# Side-chain swaps in a minibinder against an HPt domain-containing protein

The target is an HPt domain-containing protein from Saccharospirillum.

Target sequence: MSEQNPEPSDHLDEATLNELEALLEDDFVDLVETFLKDAQVRYDELAQTVKSTVAEDIRRAAHSFKGSSLNVGATRLAALCRELEDHAREGRIVYAKELLENIHHEMTVVDTLFRQRYL

Starting binder sequence: SKKIKEELIKVIDDMADKAFDDDDYDPNETPEEYKSKVTEHNAKFIEKLKEALEEAEELEEEEQ

Structure prediction before any mutation:
Amino acid sequence: MSEQNPEPSDHLDEATLNELEALLEDDFVDLVETFLKDAQVRYDELAQTVKSTVAEDIRRAAHSFKGSSLNVGATRLAALCRELEDHAREGRIVYAKELLENIHHEMTVVDTLFRQRYL
Amino acid sequence: SKKIKEELIKVIDDMADKAFDDDDYDPNETPEEYKSKVTEHNAKFIEKLKEALEEAEELEEEEQ
């Protein structure tokens, strides 16, 4: 695959986004901007919990980021957060740094797609 | 509008914090079961957004 840009359907639930756009009309841009700002905050909080190595704090932060991602149809980002949440729930924090890197990368992909498509 | 943006923020925060609250961790969950939970979550989010928009419109009417 020599693709330079990510494919939207691999990262985003198009049906969810289309419904949100139809419902919110002019306010949809506010939802997108709010999500992107919120995602950065949640990522920073998650990164701090990973640094602390406190499994319950990691689980809680990953759970919240998963929920925020699902709200906007960012399904791959949500799945990565879910994986981190599940590992943390079982006390397996050895994977947390790698998953955090994957989460950051996917967040960047979603940010790029949202800015290109809606902003 | 400011009222609509405030209501959107409330719904976003509420649904993020309560995602799958009734569905505890299931290590045997299949991809299809997870997808069904995601679909249900998104439907609830859309429903709450509709309620928030309706409430914001009512508040704007009362202030006139």

Every structure and binding effect described here is computed, not measured.

## 1. Asparagine 42 to glutamine

Swapping the binder's asparagine 42 to glutamine is predicted to improve binding. This second-helix residue keeps its hydrogen bond to target Thr16, and now also packs against it and bonds to the backbone of target Leu70. The extra methylene probably gives the amide useful reach. This variant becomes the incumbent, the best design so far and the base for further swaps.

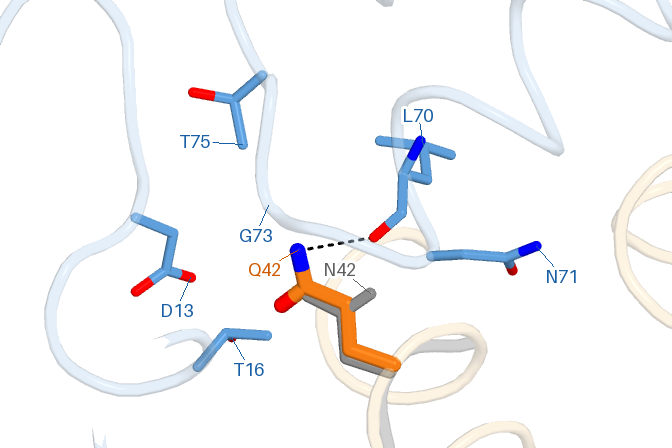
Binder asparagine 42 (gray) to glutamine (orange), with target residues including Thr16 and Leu70 in blue. Each close-up shows one of several predicted models, with close polar atoms joined by dashes; the text goes by what most predictions agree on, which may be fewer bonds.

## 2. Aspartate 21 to tyrosine

Changing aspartate 21 to tyrosine leaves predicted binding about the same. The loop aspartate has no steady partner, and the ring only grazes target His63, apparently burying too little surface to matter. The incumbent stays.

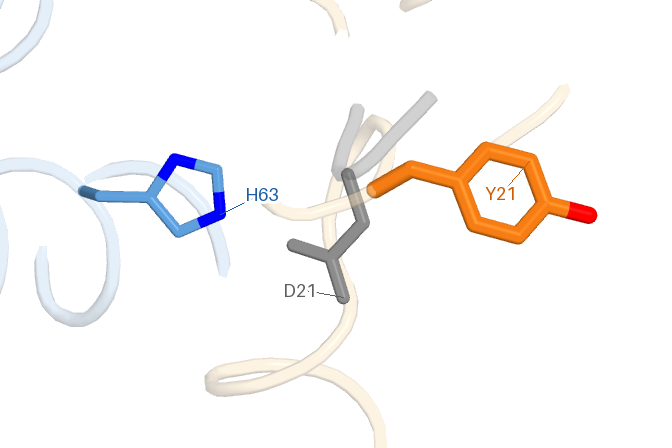
Aspartate 21 to tyrosine, with target His63.

## 3. Positions 25, 34, 45 and 53

A variant combining tyrosine 25 to tryptophan, tyrosine 34 to tryptophan, phenylalanine 45 to serine and leucine 53 to valine is predicted to bind worse, and is dropped.

The loop's Trp25 hydrogen-bonds to target Asp86, and Trp34 in the second helix adds packing with target Lys66. Further along that helix, however, Ser45 loses target Leu20 while bonding to Asn71, and binder Val53 and Leu49 both leave target Leu23. Uncovering these leucines plausibly outweighs the gains, though no swap is isolated.

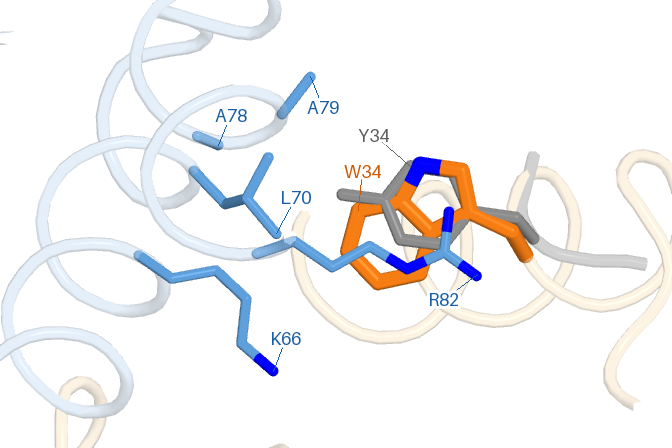
Tyrosine 34 to tryptophan, with target Lys66, Leu70 and Arg82.

## 4. Positions 8, 22 and 46

With leucine 8 to phenylalanine, aspartate 22 to glutamate and isoleucine 46 to arginine, the design is predicted to bind better. All three swaps enter the incumbent.

In the first helix, Phe8 retains target Leu24, Asp30 and Leu31 and adds Asp27. In the loop, Glu22 forms salt bridges to target Arg59 and Arg89 that aspartate lacked, despite nearing the like-charged Glu85. In the second helix, Arg46 adds a salt bridge to the existing contact with target Glu19 and lies across Leu20 and Leu23. Broader packing and charge pairing may both contribute.

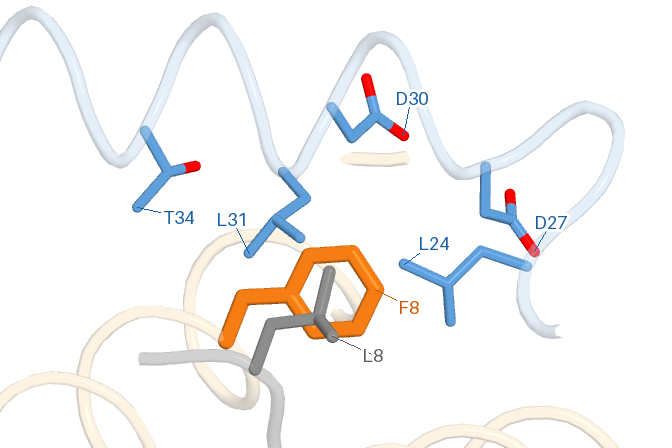
Leucine 8 to phenylalanine, with target Leu24, Asp27, Asp30 and Leu31.

## 5. Positions 1, 8, 20 and 29

Together, serine 1 to threonine, phenylalanine 8 to histidine, phenylalanine 20 to leucine and glutamate 29 to aspartate make predicted binding far worse. None is kept.

The smaller, more polar His8 holds none of phenylalanine's contacts. In the loop, Leu20 trades packing on target Lys66 and Leu70 for a backbone hydrogen bond to His63, and Asp29 loses the salt bridge to target Arg82. The binder's first residue also releases target Asp30. Several of these losses could share the blame.

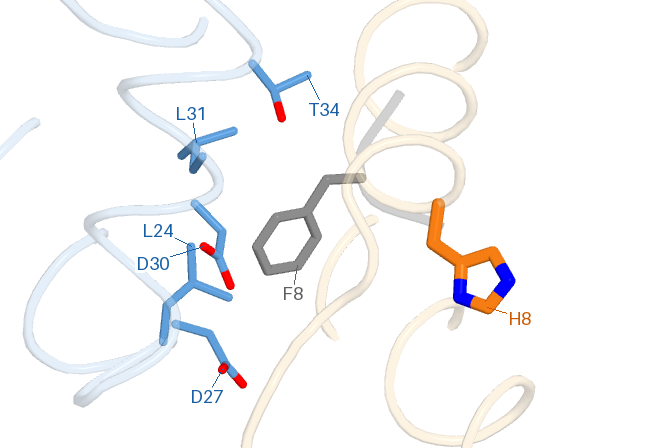
Phenylalanine 8 to histidine, with target Leu24, Asp27, Asp30 and Leu31.

## 6. Positions 5, 12, 42 and 49

The variant carrying lysine 5 to tyrosine, isoleucine 12 to arginine, glutamine 42 to methionine and leucine 49 to methionine is predicted to bind worse, so the incumbent stands.

In the first helix, Tyr5 exchanges a salt bridge with target Glu33 for a hydrogen bond to Thr34, while Arg12 reaches target Asp38 and Asn71. In the second, Met42 forfeits glutamine's hydrogen bonds, and Met49 loses target Leu31, as does binder Phe8. The new contacts seem not to repay these losses.

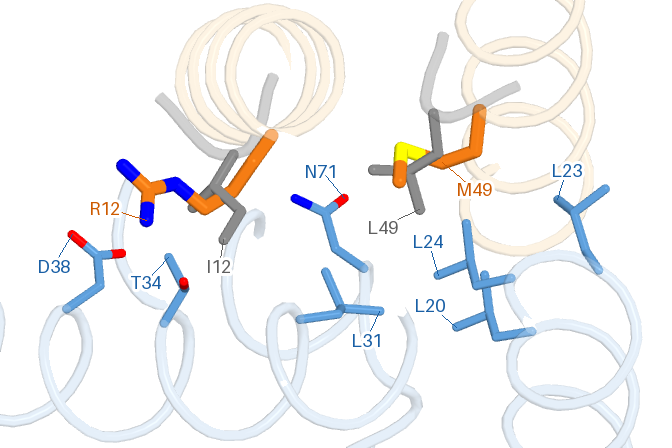
Isoleucine 12 to arginine and leucine 49 to methionine, with target Leu24, Leu31, Thr34 and Asp38.

## 7. Positions 4 and 45

Pairing isoleucine 4 to valine with phenylalanine 45 to aspartate gives a variant predicted to bind far worse, and it is discarded. It cannot be placed reliably on the target, so its contacts are unknown. In the incumbent, Ile4 only brushes the target, whereas Phe45 rests against target Leu20, Leu31 and Asn71. Putting a carboxylate beside those leucines is the likelier cause, since charges are costly to remove from water, but neither swap is tested alone.

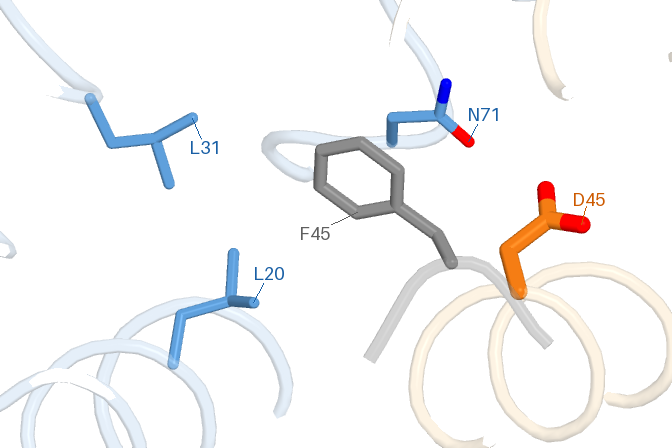
Phenylalanine 45 to aspartate, with target Leu20, Leu31 and Asn71.

## 8. Positions 12 and 25

Swapping isoleucine 12 to valine and tyrosine 25 to glutamate is predicted to worsen binding. Val12 touches target Asp38 in place of Thr34. Glu25 loses the ring's packing against target Arg89 and forms no steady salt bridge in return, so opposite charge alone does not appear to replace an aromatic face. The incumbent is retained.

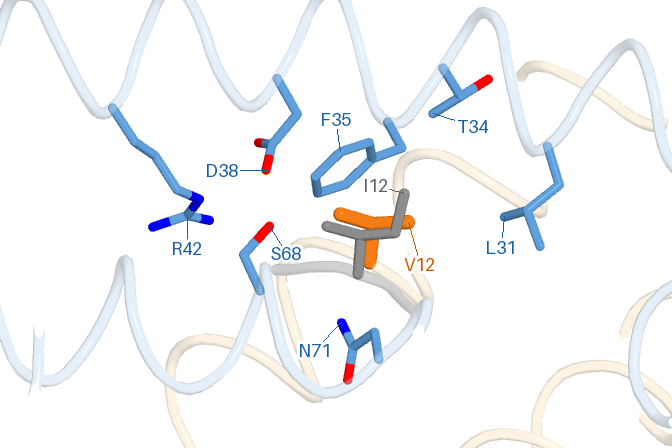
Isoleucine 12 to valine, with target Leu31, Thr34 and Asp38.

## 9. Isoleucine 4 to leucine

The swap of isoleucine 4 to leucine is predicted to make little difference and is not adopted. Near the start of the first helix, Leu4 settles more firmly against target Asp27, but binder Phe8 loses that same partner, which suggests an even trade.

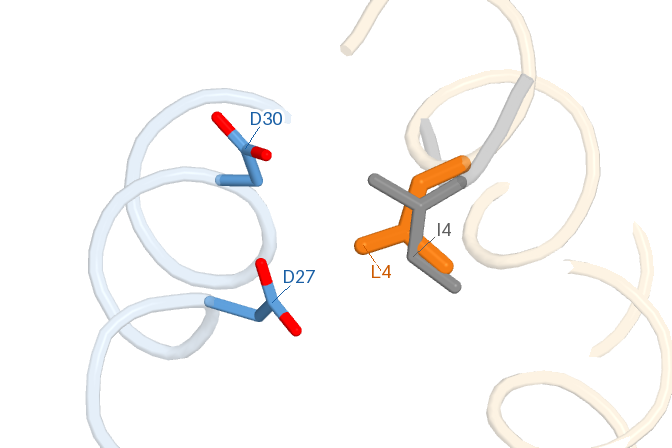
Isoleucine 4 to leucine, with target Asp27 and Asp30.

## 10. Positions 4, 34 and 41

With isoleucine 4 to arginine, tyrosine 34 to phenylalanine and histidine 41 to threonine, the variant is predicted to bind far worse and is set aside.

Arg4 gains a salt bridge to target Asp27, and Phe34 still lies against target Arg82. In the second helix, Thr41 loses histidine's hydrogen bonds to target Asn71 and the Gly67 backbone. Elsewhere, binder Ile9 leaves target Asp38 and binder Phe45 leaves target Leu31. These losses may add up, but they do not clearly explain so large a decline.

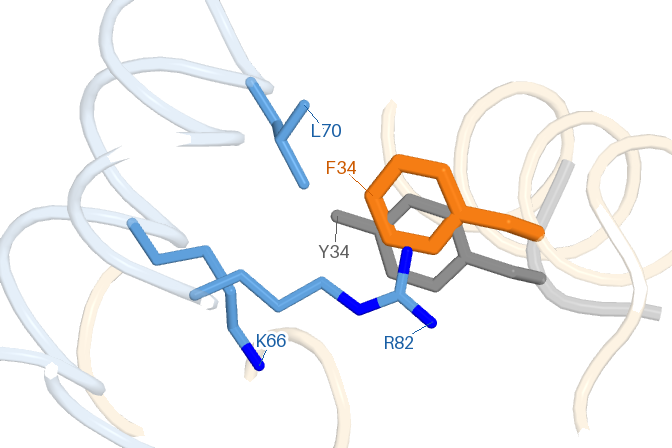
Tyrosine 34 to phenylalanine, with target Lys66, Leu70 and Arg82.

## 11. Leucine 49 to phenylalanine

Changing leucine 49 to phenylalanine makes predicted binding far worse. The ring touches target Leu24 and Leu31 just as leucine does, but its second-helix neighbors suffer: Phe45 loses target Leu31, and Arg46 loses target Leu23. The bulkier, stiffer side chain probably wedges a close-fitting surface apart. The incumbent keeps Leu49.

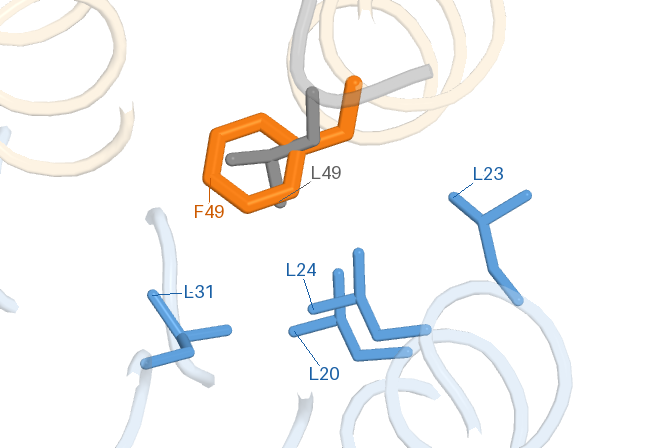
Leucine 49 to phenylalanine, with target Leu20, Leu23, Leu24 and Leu31.

## 12. Positions 9 and 41

A variant with isoleucine 9 to glutamine and histidine 41 to glutamine is predicted to bind better and becomes the incumbent.

In the first helix, Gln9 still packs against target Thr34 and now hydrogen-bonds to Asp38; an amide plausibly suits that carboxylate better than a hydrocarbon does. Gln41 gives up histidine's hydrogen bonds and only skims target Asn71. Those bonds thus seem dispensable here, although the effects of the two swaps cannot be separated.

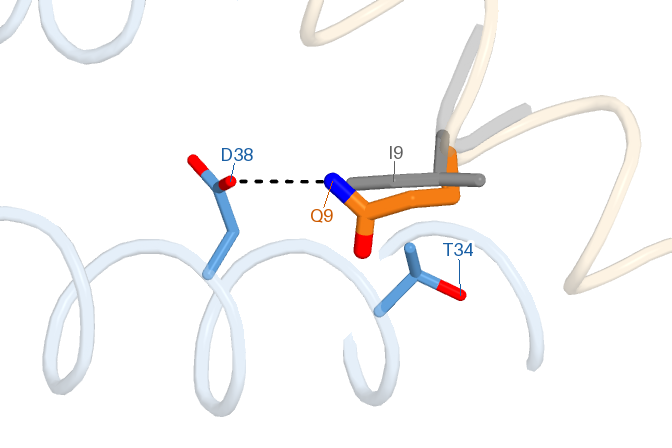
Isoleucine 9 to glutamine, with target Thr34 and Asp38.

## 13. Aspartate 21 to serine

After swapping aspartate 21 to serine, predicted binding is essentially unchanged. Neither loop residue holds a steady target contact in this comparison, which fits the indifference. Asp21 remains.

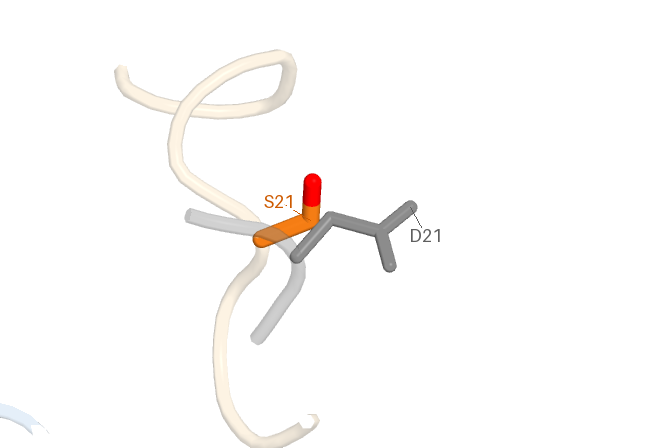
Aspartate 21 to serine, with no target residue near enough to draw.

## 14. Positions 18, 20, 22 and 53

Combining lysine 18 to leucine, phenylalanine 20 to proline, glutamate 22 to serine and leucine 53 to valine yields a variant predicted to bind better. All four swaps are carried forward.

Pro20 replaces packing on target Lys66 and Leu70 with a backbone hydrogen bond to Lys66. Ser22 nestles against target His63, whereas Glu22 by this stage only brushes target Arg59 and His63. Residue 18 has no steady partner either way, and Val53 touches the target only lightly. Nearby, binder Ala16 gains target Ser64, and the backbone of binder Asp17 bonds to target His63. Proline restricts backbone motion, so a better-seated loop is one possible explanation.

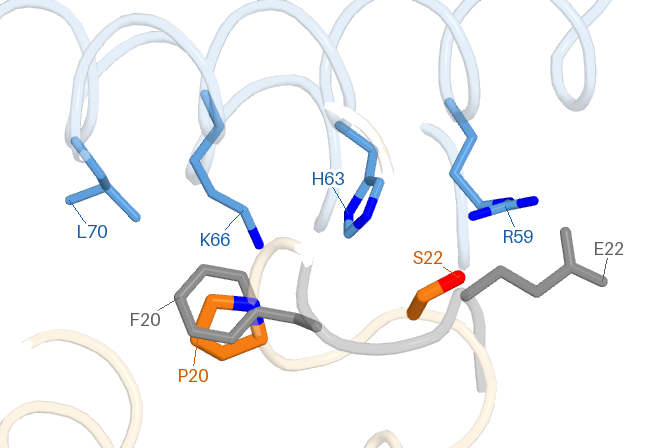
Phenylalanine 20 to proline and glutamate 22 to serine, with target Arg59, His63, Lys66 and Leu70.

## 15. Glutamate 7 to lysine

With glutamate 7 to lysine, the variant is predicted to bind about as well as the incumbent, which stays. Neither side chain at this first-helix position steadily engages the target, so the reversed charge probably has little to act on.

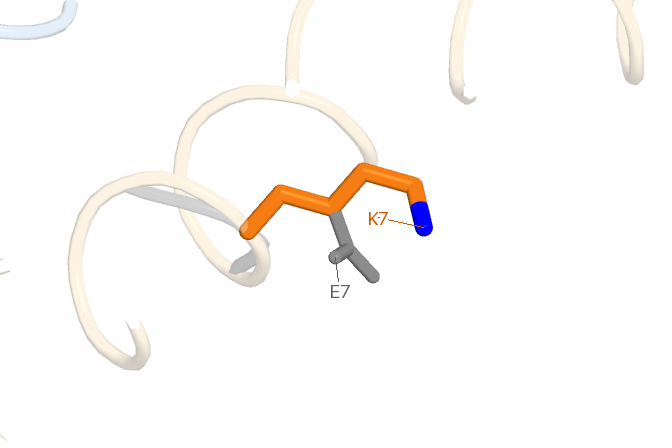
Glutamate 7 to lysine, with no target residue near enough to draw.

## 16. Phenylalanine 8 to tyrosine

Swapping phenylalanine 8 to tyrosine leaves predicted binding roughly level. The ring preserves packing with target Leu24, Asp30, Leu31 and Thr34, and the residue now hydrogen-bonds to the target's Asp27 backbone. That bond may merely repay the cost of taking a hydroxyl out of water. Phe8 is retained.

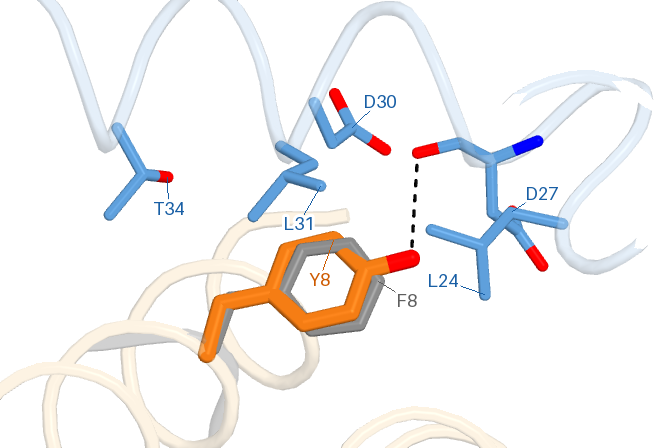
Phenylalanine 8 to tyrosine, with target Leu24, Asp27, Asp30, Leu31 and Thr34.

## 17. Positions 41, 42 and 53

Together, glutamine 41 to histidine, glutamine 42 to asparagine and valine 53 to methionine bring no clear predicted change, and the incumbent holds.

His41 regains its hydrogen bond to target Asn71, Met53 packs against target Leu24, and some first-helix packing is lost. Asn42 reaches the target's Leu70 backbone just as glutamine does, so the longer amide's earlier advantage may depend on its surroundings.

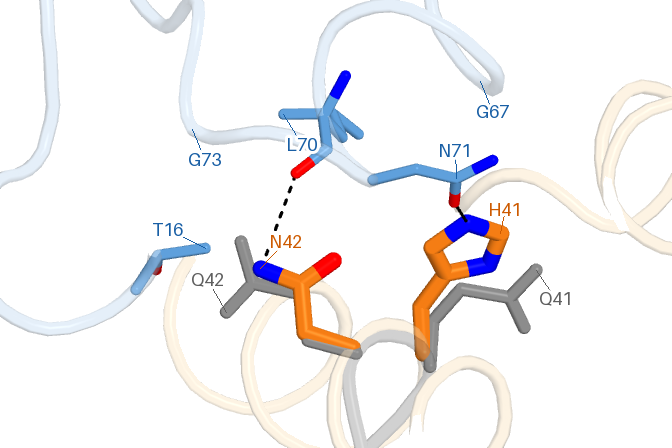
Glutamine 42 to asparagine and glutamine 41 to histidine, with target Thr16, Leu70 and Asn71.

## 18. Positions 13 and 29

The variant with aspartate 13 to proline and glutamate 29 to aspartate is predicted to bind worse and is not kept.

Pro13 removes a like-charge approach to target Asp38 but sacrifices the salt bridge to Arg42. It may also distort the first helix, where Gln9 loses its bond to target Asp38. Asp29 again fails to hold target Arg82, presumably for lack of reach. Either swap could account for the decline.

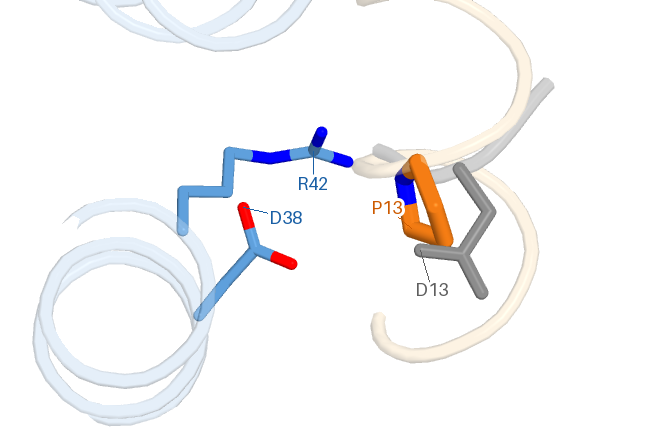
Aspartate 13 to proline, with target Asp38 and Arg42.

## What this target wants from a binder

The best design overall is variant 14, predicted to bind far better than the start, with a confidently modelled interface.

Final binder sequence: SKKIKEEFQKVIDDMADLAPDSDDYDPNETPEEYKSKVTEQQAKFREKLKEAVEEAEELEEEEQ

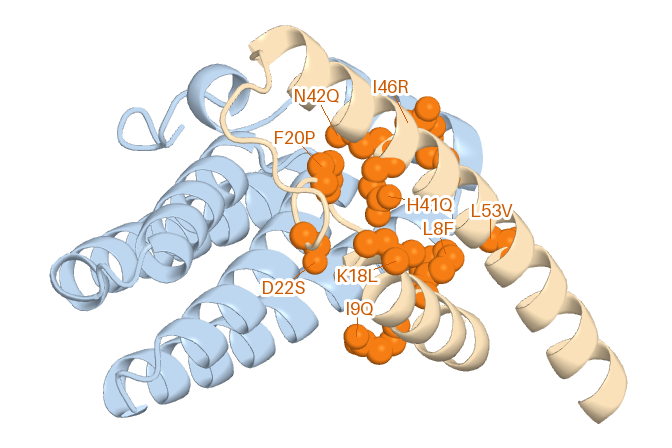
The final complex, with the target pale blue, the binder pale orange and side chains that differ from the start as orange spheres.

The predictions favor well-fitted nonpolar cover over target Leu20, Leu23, Leu24 and Leu31. On the binder, that means phenylalanine or tyrosine at 8, phenylalanine at 45 and leucine at 49, bordered by Arg46, which also pairs with target Glu19.

Around this core, they favor polar groups that reach their partners: binder Lys5, Gln9, Asp13 and Glu29 meet target Glu33, Asp38, Arg42 and Arg82, respectively, and an amide at binder position 42 bonds to the target's Leu70 backbone. The favored loop, with Pro20 and Ser22, lies along target His63 and Lys66, while binder Tyr25 and Tyr34 rest against target arginines. Binder positions 7 and 21 tolerate the swaps tried.

The clearest change to avoid is a bulky ring at binder position 49. Variants with small polar residues at 45, histidine at 8, proline at 13, aspartate at 29 or a replacement for Ile12 are also predicted to bind worse, though that evidence, like much of the support for the favored residues, comes from combined swaps.